User: The target is the bacterial sulfur carrier protein ThiS: MRISVNGAPLEVPEGLTVRALVEHLGLAGPVAVEQNREIVPRAEHAARPVGEGDSFELVHFVGGG

The starting antibody Fv, numbered sequentially along each chain (H: heavy, L: light), is: VH: EVQLVESGGGLVQPGGSLRLSCAASGFTISNYLMHWVRQAPGKGLEWLGEIYSRGGRTDYADSVKGRFTISADTSKNTAYLQMNSLRAEDTAVYYCARSDVWRGSDGADYWGQGTLVTVSS VL: DIQMTQSPSSLSASVGDRVTITCRASQDIEFDVAWYQQKPGKAPKLLIYSASFLESGVPSRFSGSGSGTDFTLTISSLQPEDFATYYCQQDLELPRTFGQGTKVEIK

The two are predicted to dock like this:
Amino acid sequence: MRISVNGAPLEVPEGLTVRALVEHLGLAGPVAVEQNREIVPRAEHAARPVGEGDSFELVHFVGGG
Amino acid sequence: EVQLVESGGGLVQPGGSLRLSCAASGFTISNYLMHWVRQAPGKGLEWLGEIYSRGGRTDYADSVKGRFTISADTSKNTAYLQMNSLRAEDTAVYYCARSDVWRGSDGADYWGQGTLVTVSS
Amino acid sequence: DIQMTQSPSSLSASVGDRVTITCRASQDIEFDVAWYQQKPGKAPKLLIYSASFLESGVPSRFSGSGSGTDFTLTISSLQPEDFATYYCQQDLELPRTFGQGTKVEIK
């Protein structure tokens, strides 16, 4: 399945949720996710499906203390 | 300065209806996740539901689903809680709150001071 | 639904004490916990988000820790303004749920 992440094309497994996509990308900790120009709250990540051709903007927050 | 002001609380009989307002200033509500949370006298906090008005999405706790409706009027920068078929157990202080989900957390960083709803015969 | 169980339900402490409040989730919630402080007659105030991140303007004597199912809020040296009720909340999935609260009182 083909999607876009931060403007870059990416091939990912089918049947992902937003949470599974974030794990697939190796991002740990807080991540802000915009899917097709809509912000996705943390509580929706596990249930929100990833679709063919979706456009994602991700912002990962690293704990720098 | 970010501020949320709830209004519309009062005394209502069981089976009645009431509409609460949450007037926001210092930010644009369509850019934030807006919540309604209630607290019965002497009890803890209960999340009731939320709206992300840019996406047209609402979600509700099972305890109020079908009776309560959350909406927003972005031109007035105001969120609403329409409460129908009210019951005695709906007696509580009702808060609105916002979350800035762009920081990777759904934590509610600003709250109103609340409005009291009393459901009694 | 994910249940959040706080311990203790209440405690008495003196100014200067180290206070620890725990919150246990009924299932793995990763780091998706917020902690709130509420004083009588006032709205809740966010202290900690994402288990361990300190909200802007919150004193550094507050800290949060934990992941998975067990989470802790710590006040390293209790101040007079810290006597309040504290709530944890999970945000991993809907419906969002709060713990029952922990009341911190003057000894």
């Amino acid at each position: 399945m083909r999607i876009s992440v931060n403007g870059a094309p990416l091939e990912v497994p089918e049947g992902l949720t937003v949470r599974a996509l974030v794990e697939h990308l190796g991002l740990a900790g807080p991540v802000a996710v915009e899917q097709n120009r809509e912000i996705v709250p943390r509580a929706e990540h596990a249930a929100r499906p990833v679709g063919e051709g979706d456009s994602f903007e991700l912002v990962h927050f690293v704990g720098g203390g | 300065e970010v501020q949320l002001v709830e209004s519309g609380g009062g005394l209502v009989q069981p089976g009645g209806s009431l509409r609460l307002s949450c007037a926001a200033s210092g930010f644009t509500i369509s850019n934030y996740l807006m919540h309604w949370v209630r607290q019965a006298p002497g009890k803890g906090l209960e999340w009731l539901g939320e709206i992300y008005s840019r996406g047209g999405r609402t979600d509700y706790a099972d305890s109020v689903k079908g009776r309560f409706t959350i909406s927003a009027d972005t031109s007035k920068n105001t969120a609403y809680l329409q409460m129908n078929s009210l019951r005695a157990e709906d007696t509580a202080v009702y808060y609105c709150a916002r979350s800035d989900v762009w920081r990777g957390s759904d934590g509610a960083d600003y709250w109103g001071q609340g409005t009291l709803v009393t459901v009694s015969s | 639904d994910i249940q959040m169980t706080q311990s203790p339900s209440s405690l008495s402490a003196s100014v200067g004490d180290r206070v620890t409040i725990t919150c246990r989730a009924s299932q793995d919630i990763e780091f998706d916990v917020a902690w709130y402080q509420q004083k009588p007659g006032k709205a809740p105030k966010l202290l900690i988000y994402s288990a361990s991140f300190l909200e802007s303007g919150v004193p550094s004597r507050f800290s949060g820790s934990g992941s998975g199912t067990d989470f802790t809020l710590t006040i390293s040296s209790l101040q007079p303004e810290d006597f309040a009720t504290y709530y944890c909340q999970q945000d991993l999935e809907l419906p969002r749920t709060f713990g029952q609260g922990t009341k911190v009182e003057i000894k």

Model: All structures and changes in binding here come from computation, not from measurement.

User: What does the first trial, L:D91W, do?

Model: L:Asp91, in CDR-L3, makes a backbone-to-backbone hydrogen bond with target Ala43. With tryptophan, predicted binding is greatly reduced, and no reliable complex emerges. Tryptophan could make the same backbone bond, so its bulk or the missing charge may be disturbing the loop. The starting design remains the template.

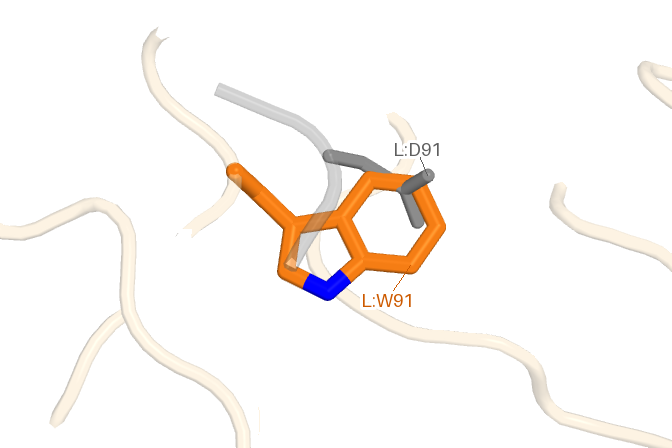
L:D91W, with no target residue near enough to draw; close-ups show the old side chain gray, the new one orange and target residues blue. Only one of the repeated predictions is pictured each time, with dashes for its possible hydrogen bonds; the text goes by what most predictions agree on, which may be fewer bonds.

User: What about H:W102R?

Model: H:Trp102, in CDR-H3, rests against target Glu34 and Ile39. The substitution is predicted to be neutral and is not kept. Arginine touches only Ile39, while neighboring contacts shift with both gains and losses. The aromatic ring appears dispensable.

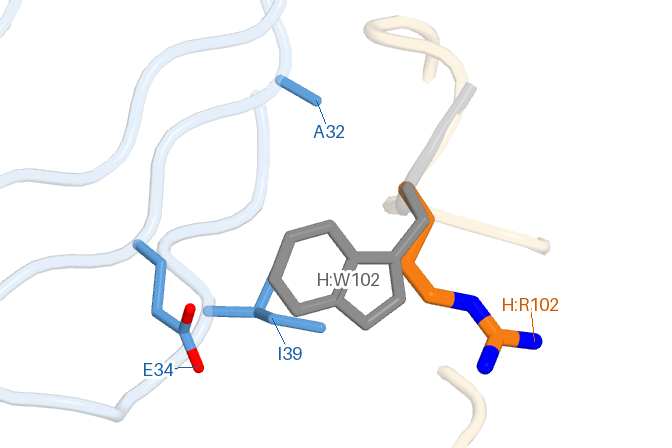
H:W102R with target Ala32, Glu34 and Ile39.

User: And its neighbor, with H:R103I?

Model: H:Arg103 only grazes target Pro30 and Phe61. The variant is predicted to bind far more weakly and is discarded. It has no dependable placement on the target. Such faint contacts do not explain the loss, though a branched, nonpolar residue might alter the loop's shape.

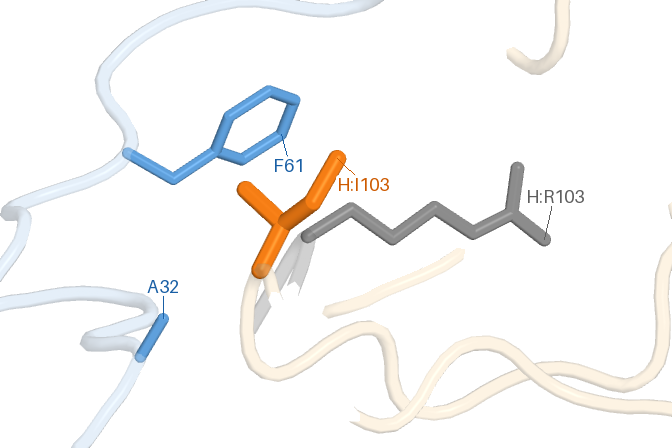
H:R103I with target Ala32 and Phe61.

User: How does L:L92F fare?

Model: L:Leu92, in CDR-L3, lies against target Arg19. Predicted binding is greatly improved, and this variant becomes the template. Phenylalanine keeps that contact, and L:Asp32 gains a salt bridge to Arg19, although L:Phe53 leaves target Gly63. A flat aromatic ring suits arginine's positive, planar end and may hold it where the aspartate can reach.

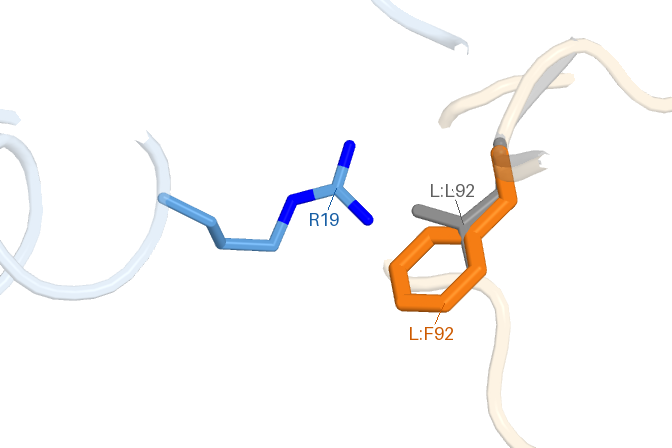
L:L92F with target Arg19.

User: What happens with L:E30N?

Model: L:Glu30, in CDR-L1, forms a salt bridge with target Arg42 but also sits near the like-charged target Glu23. Predicted binding is essentially unchanged, so the template stands. Asparagine only brushes Arg42. Losing an attraction and a repulsion together may roughly cancel out.

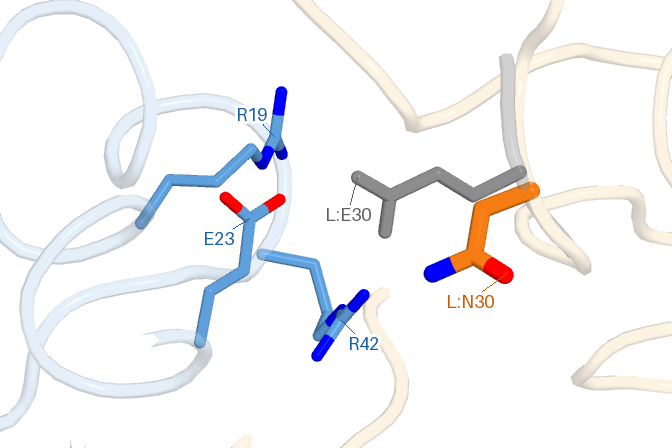
L:E30N with target Arg19, Glu23 and Arg42.

User: And L:L94H?

Model: L:Leu94, in CDR-L3, contacts target Ala43. Histidine is predicted to be harmless but offers no advantage, so leucine stays. The new ring meets Ala43 too, suggesting that this small contact tolerates a more polar partner.

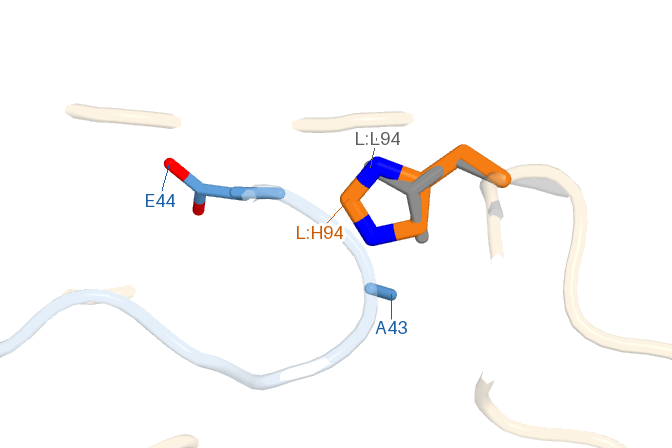
L:L94H with target Ala43 and Glu44.

User: What does L:F53S do?

Model: L:Phe53, in CDR-L2, covers target Pro30 and Gly64. The substitution is predicted to be neutral and is not carried forward. Serine makes no lasting contact with the target, so the ring's packing probably contributes little.

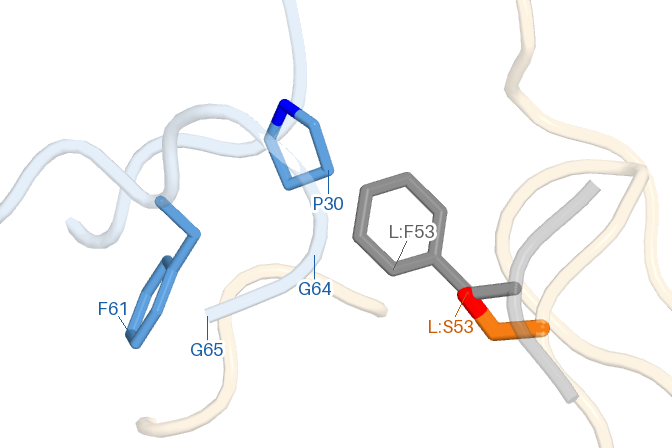
L:F53S with target Pro30, Phe61, Gly64 and Gly65.

User: How about L:F31Q?

Model: L:Phe31, in CDR-L1, nestles against target Gly29, Pro30 and Arg42. Glutamine leaves predicted binding about the same, and the template is retained. It holds only the Gly29 contact, but L:Ser50 now meets Pro30 and L:Phe53 reaches Gly63, which may compensate.

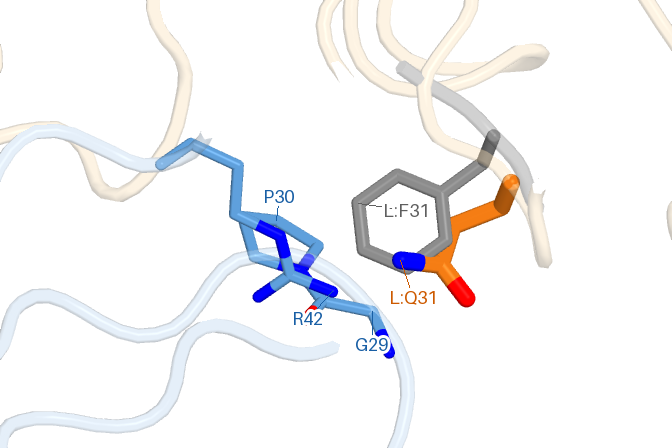
L:F31Q with target Gly29, Pro30 and Arg42.

User: What comes of H:L33R?

Model: H:Leu33, in CDR-H1, sits against target Pro41. Arginine is predicted to be strongly deleterious and is rejected. The complex can no longer be modelled with confidence. A long, charged side chain probably fits poorly where leucine meets the nonpolar proline ring, even with target Glu44 nearby.

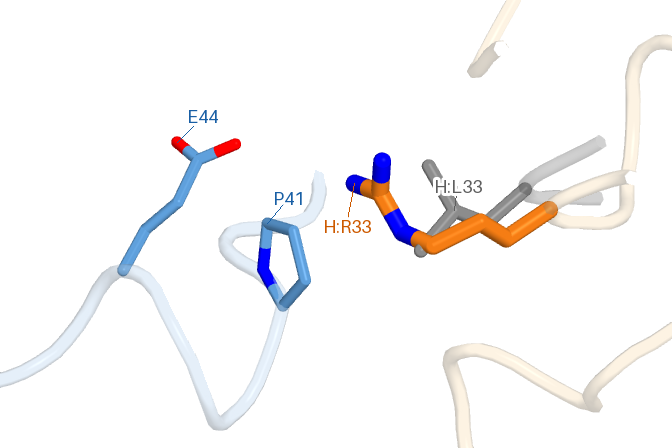
H:L33R with target Pro41 and Glu44.

User: And L:D91M?

Model: The template still has L:Asp91, with its backbone bond to target Ala43. With methionine it is predicted to bind much more weakly, so aspartate stays. Again no trustworthy complex emerges. Methionine is slimmer and more flexible than tryptophan, so the trouble seems to go beyond a bulky ring.

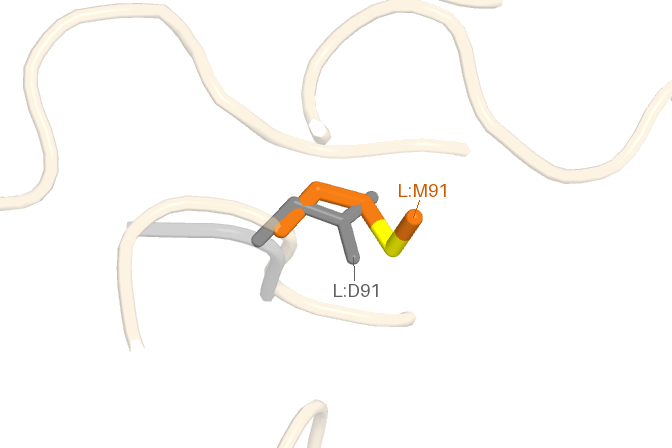
L:D91M laid onto the template's pose, with no target residue near enough to draw.

User: What does H:G107A do?

Model: H:Gly107, in CDR-H3, has no persistent contact with the target. Alanine is predicted to be beneficial, and the variant becomes the template. It makes no steady contact either, but H:Trp102 gains one with target Ala32, and L:Phe53 with Gly63. The effect is probably indirect: alanine restricts the backbone and may steady the loop that carries H:Asp106, which bonds to target Arg42 and Ala43.

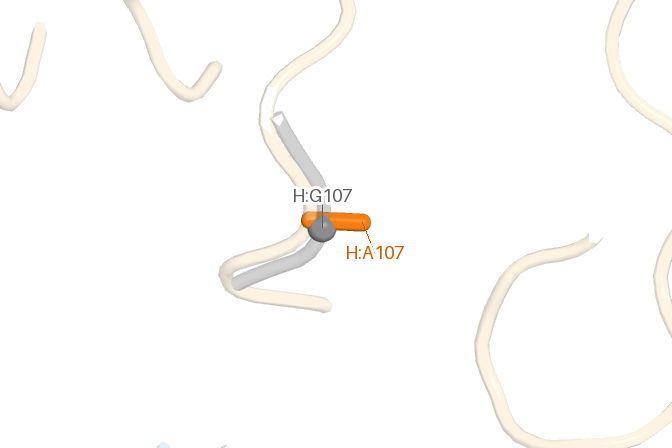
H:G107A, with no target residue near enough to draw.

User: How does L:F31M compare?

Model: L:Phe31 still touches target Gly29, Pro30 and Arg42. Predicted binding is practically unchanged, and phenylalanine stays. Like glutamine, methionine keeps only Gly29, while L:Ser50 picks up Pro30. Uncharged side chains of quite different polarity seem acceptable here.

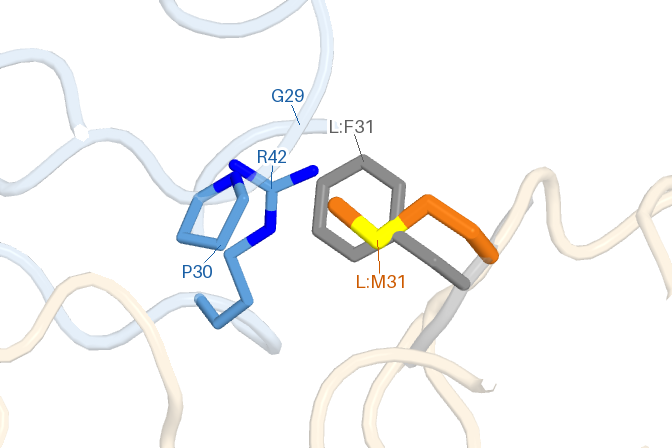
L:F31M with target Gly29, Pro30 and Arg42.

User: What about L:D91R?

Model: This reverses the charge of L:Asp91, the backbone partner of target Ala43. It is predicted to be very harmful and is dropped. Once more, the binder's position is uncertain. Tryptophan, methionine and arginine are all larger than aspartate and all lack its negative charge, so these trials cannot separate size from charge.

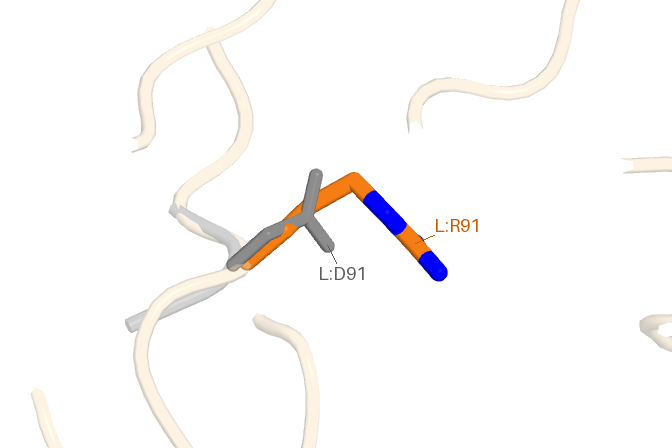
L:D91R laid onto the template's pose, with no target residue near enough to draw.

User: And H:W102L?

Model: In the current template, H:Trp102 spans target Ala32, Glu34, Ile39 and Val59. The leucine variant is predicted to bind more tightly and becomes the template. Leucine touches just Glu34 and Ile39, while H:Tyr52 gains a hydrogen bond to the Ile39 backbone. A compact nonpolar side chain may let its neighbors settle better, a benefit not seen with the long, charged arginine on the starting design.

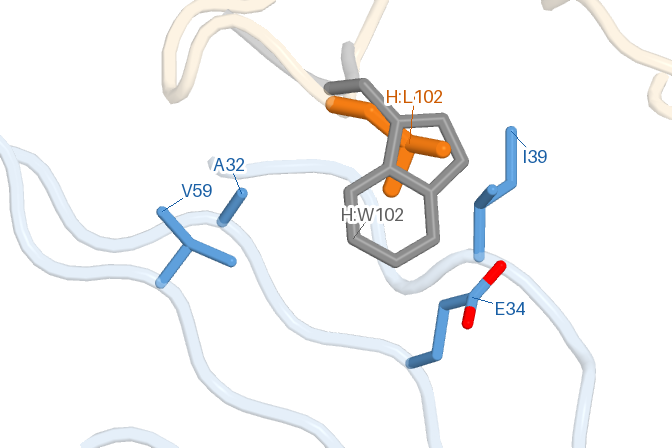
H:W102L with target Ala32, Glu34, Ile39 and Val59.

User: What happens with L:S50D?

Model: L:Ser50, in CDR-L2, lightly brushes target Pro30. Predicted binding is sharply reduced, so serine is retained. Aspartate touches Pro30 just as faintly, but H:Tyr52 loses its bond to target Ile39, and L:Asp32 its packing against Arg42. A charge beside the nonpolar proline, with no apparent partner, may shift the whole fit.

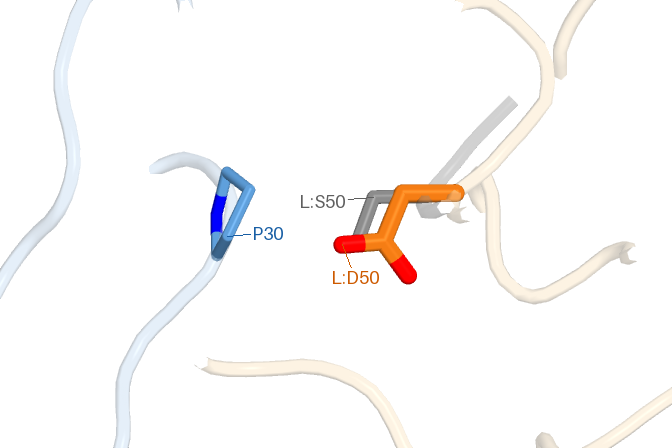
L:S50D with target Pro30.

User: And L:F31R?

Model: L:Phe31 again starts against target Gly29, Pro30 and Arg42. Arginine is predicted to be strongly deleterious and is not adopted. It scarcely reaches Gly29. Despite some new light-chain contacts, H:Tyr52 and H:Arg57 both lose target Glu38, and the H:Tyr52 bond to Ile39 disappears. Since glutamine and methionine are tolerated, the likely cause is positive charge near Arg42.

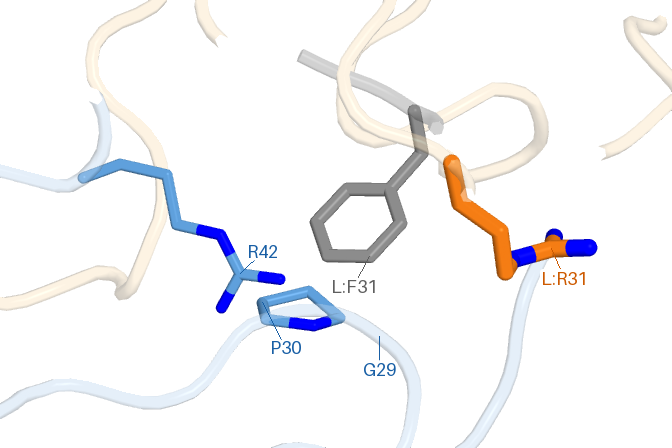
L:F31R with target Gly29, Pro30 and Arg42.

User: Which design is best overall?

Model: The one carrying L:L92F + H:G107A + H:W102L. It is predicted to bind far more tightly than the start, with a confidently modelled interface. Its sequence is: VH: EVQLVESGGGLVQPGGSLRLSCAASGFTISNYLMHWVRQAPGKGLEWLGEIYSRGGRTDYADSVKGRFTISADTSKNTAYLQMNSLRAEDTAVYYCARSDVLRGSDAADYWGQGTLVTVSS VL: DIQMTQSPSSLSASVGDRVTITCRASQDIEFDVAWYQQKPGKAPKLLIYSASFLESGVPSRFSGSGSGTDFTLTISSLQPEDFATYYCQQDFELPRTFGQGTKVEIK

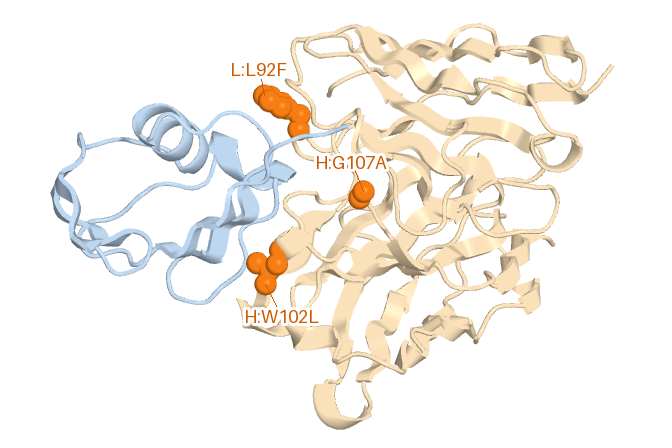
The whole final complex, with the target pale blue, the binder pale orange and side chains that differ from the start as orange spheres.

User: What does this target want from a binder?

Model: The modelled interface centers on the target stretch from Glu38 to Glu44, together with Arg19. H:Tyr52 and H:Arg57 bond to the Ile39 backbone, and H:Arg57 pairs with Glu38 and Glu44. H:Val101 packs against Ile39 and Pro41, H:Asp106 bonds to the Arg42 and Ala43 backbone, and L:Asp32 pairs with Arg19 and Arg42. None of these binder positions is varied, so their importance is inferred from contacts alone.

The predictions favor an aromatic ring at L:92 against Arg19, compact nonpolar leucines at H:102 and H:33 against Ile39 and Pro41, and alanine over glycine at H:107. They also favor keeping L:Asp91, H:Arg103 and L:Ser50, although these side chains make little direct contact. L:30, L:53 and L:94 each tolerate the polar replacement tried, and L:31 accepts uncharged alternatives.

They argue against arginine at L:31 or H:33, aspartate at L:50, isoleucine at H:103, and larger, non-acidic residues at L:91.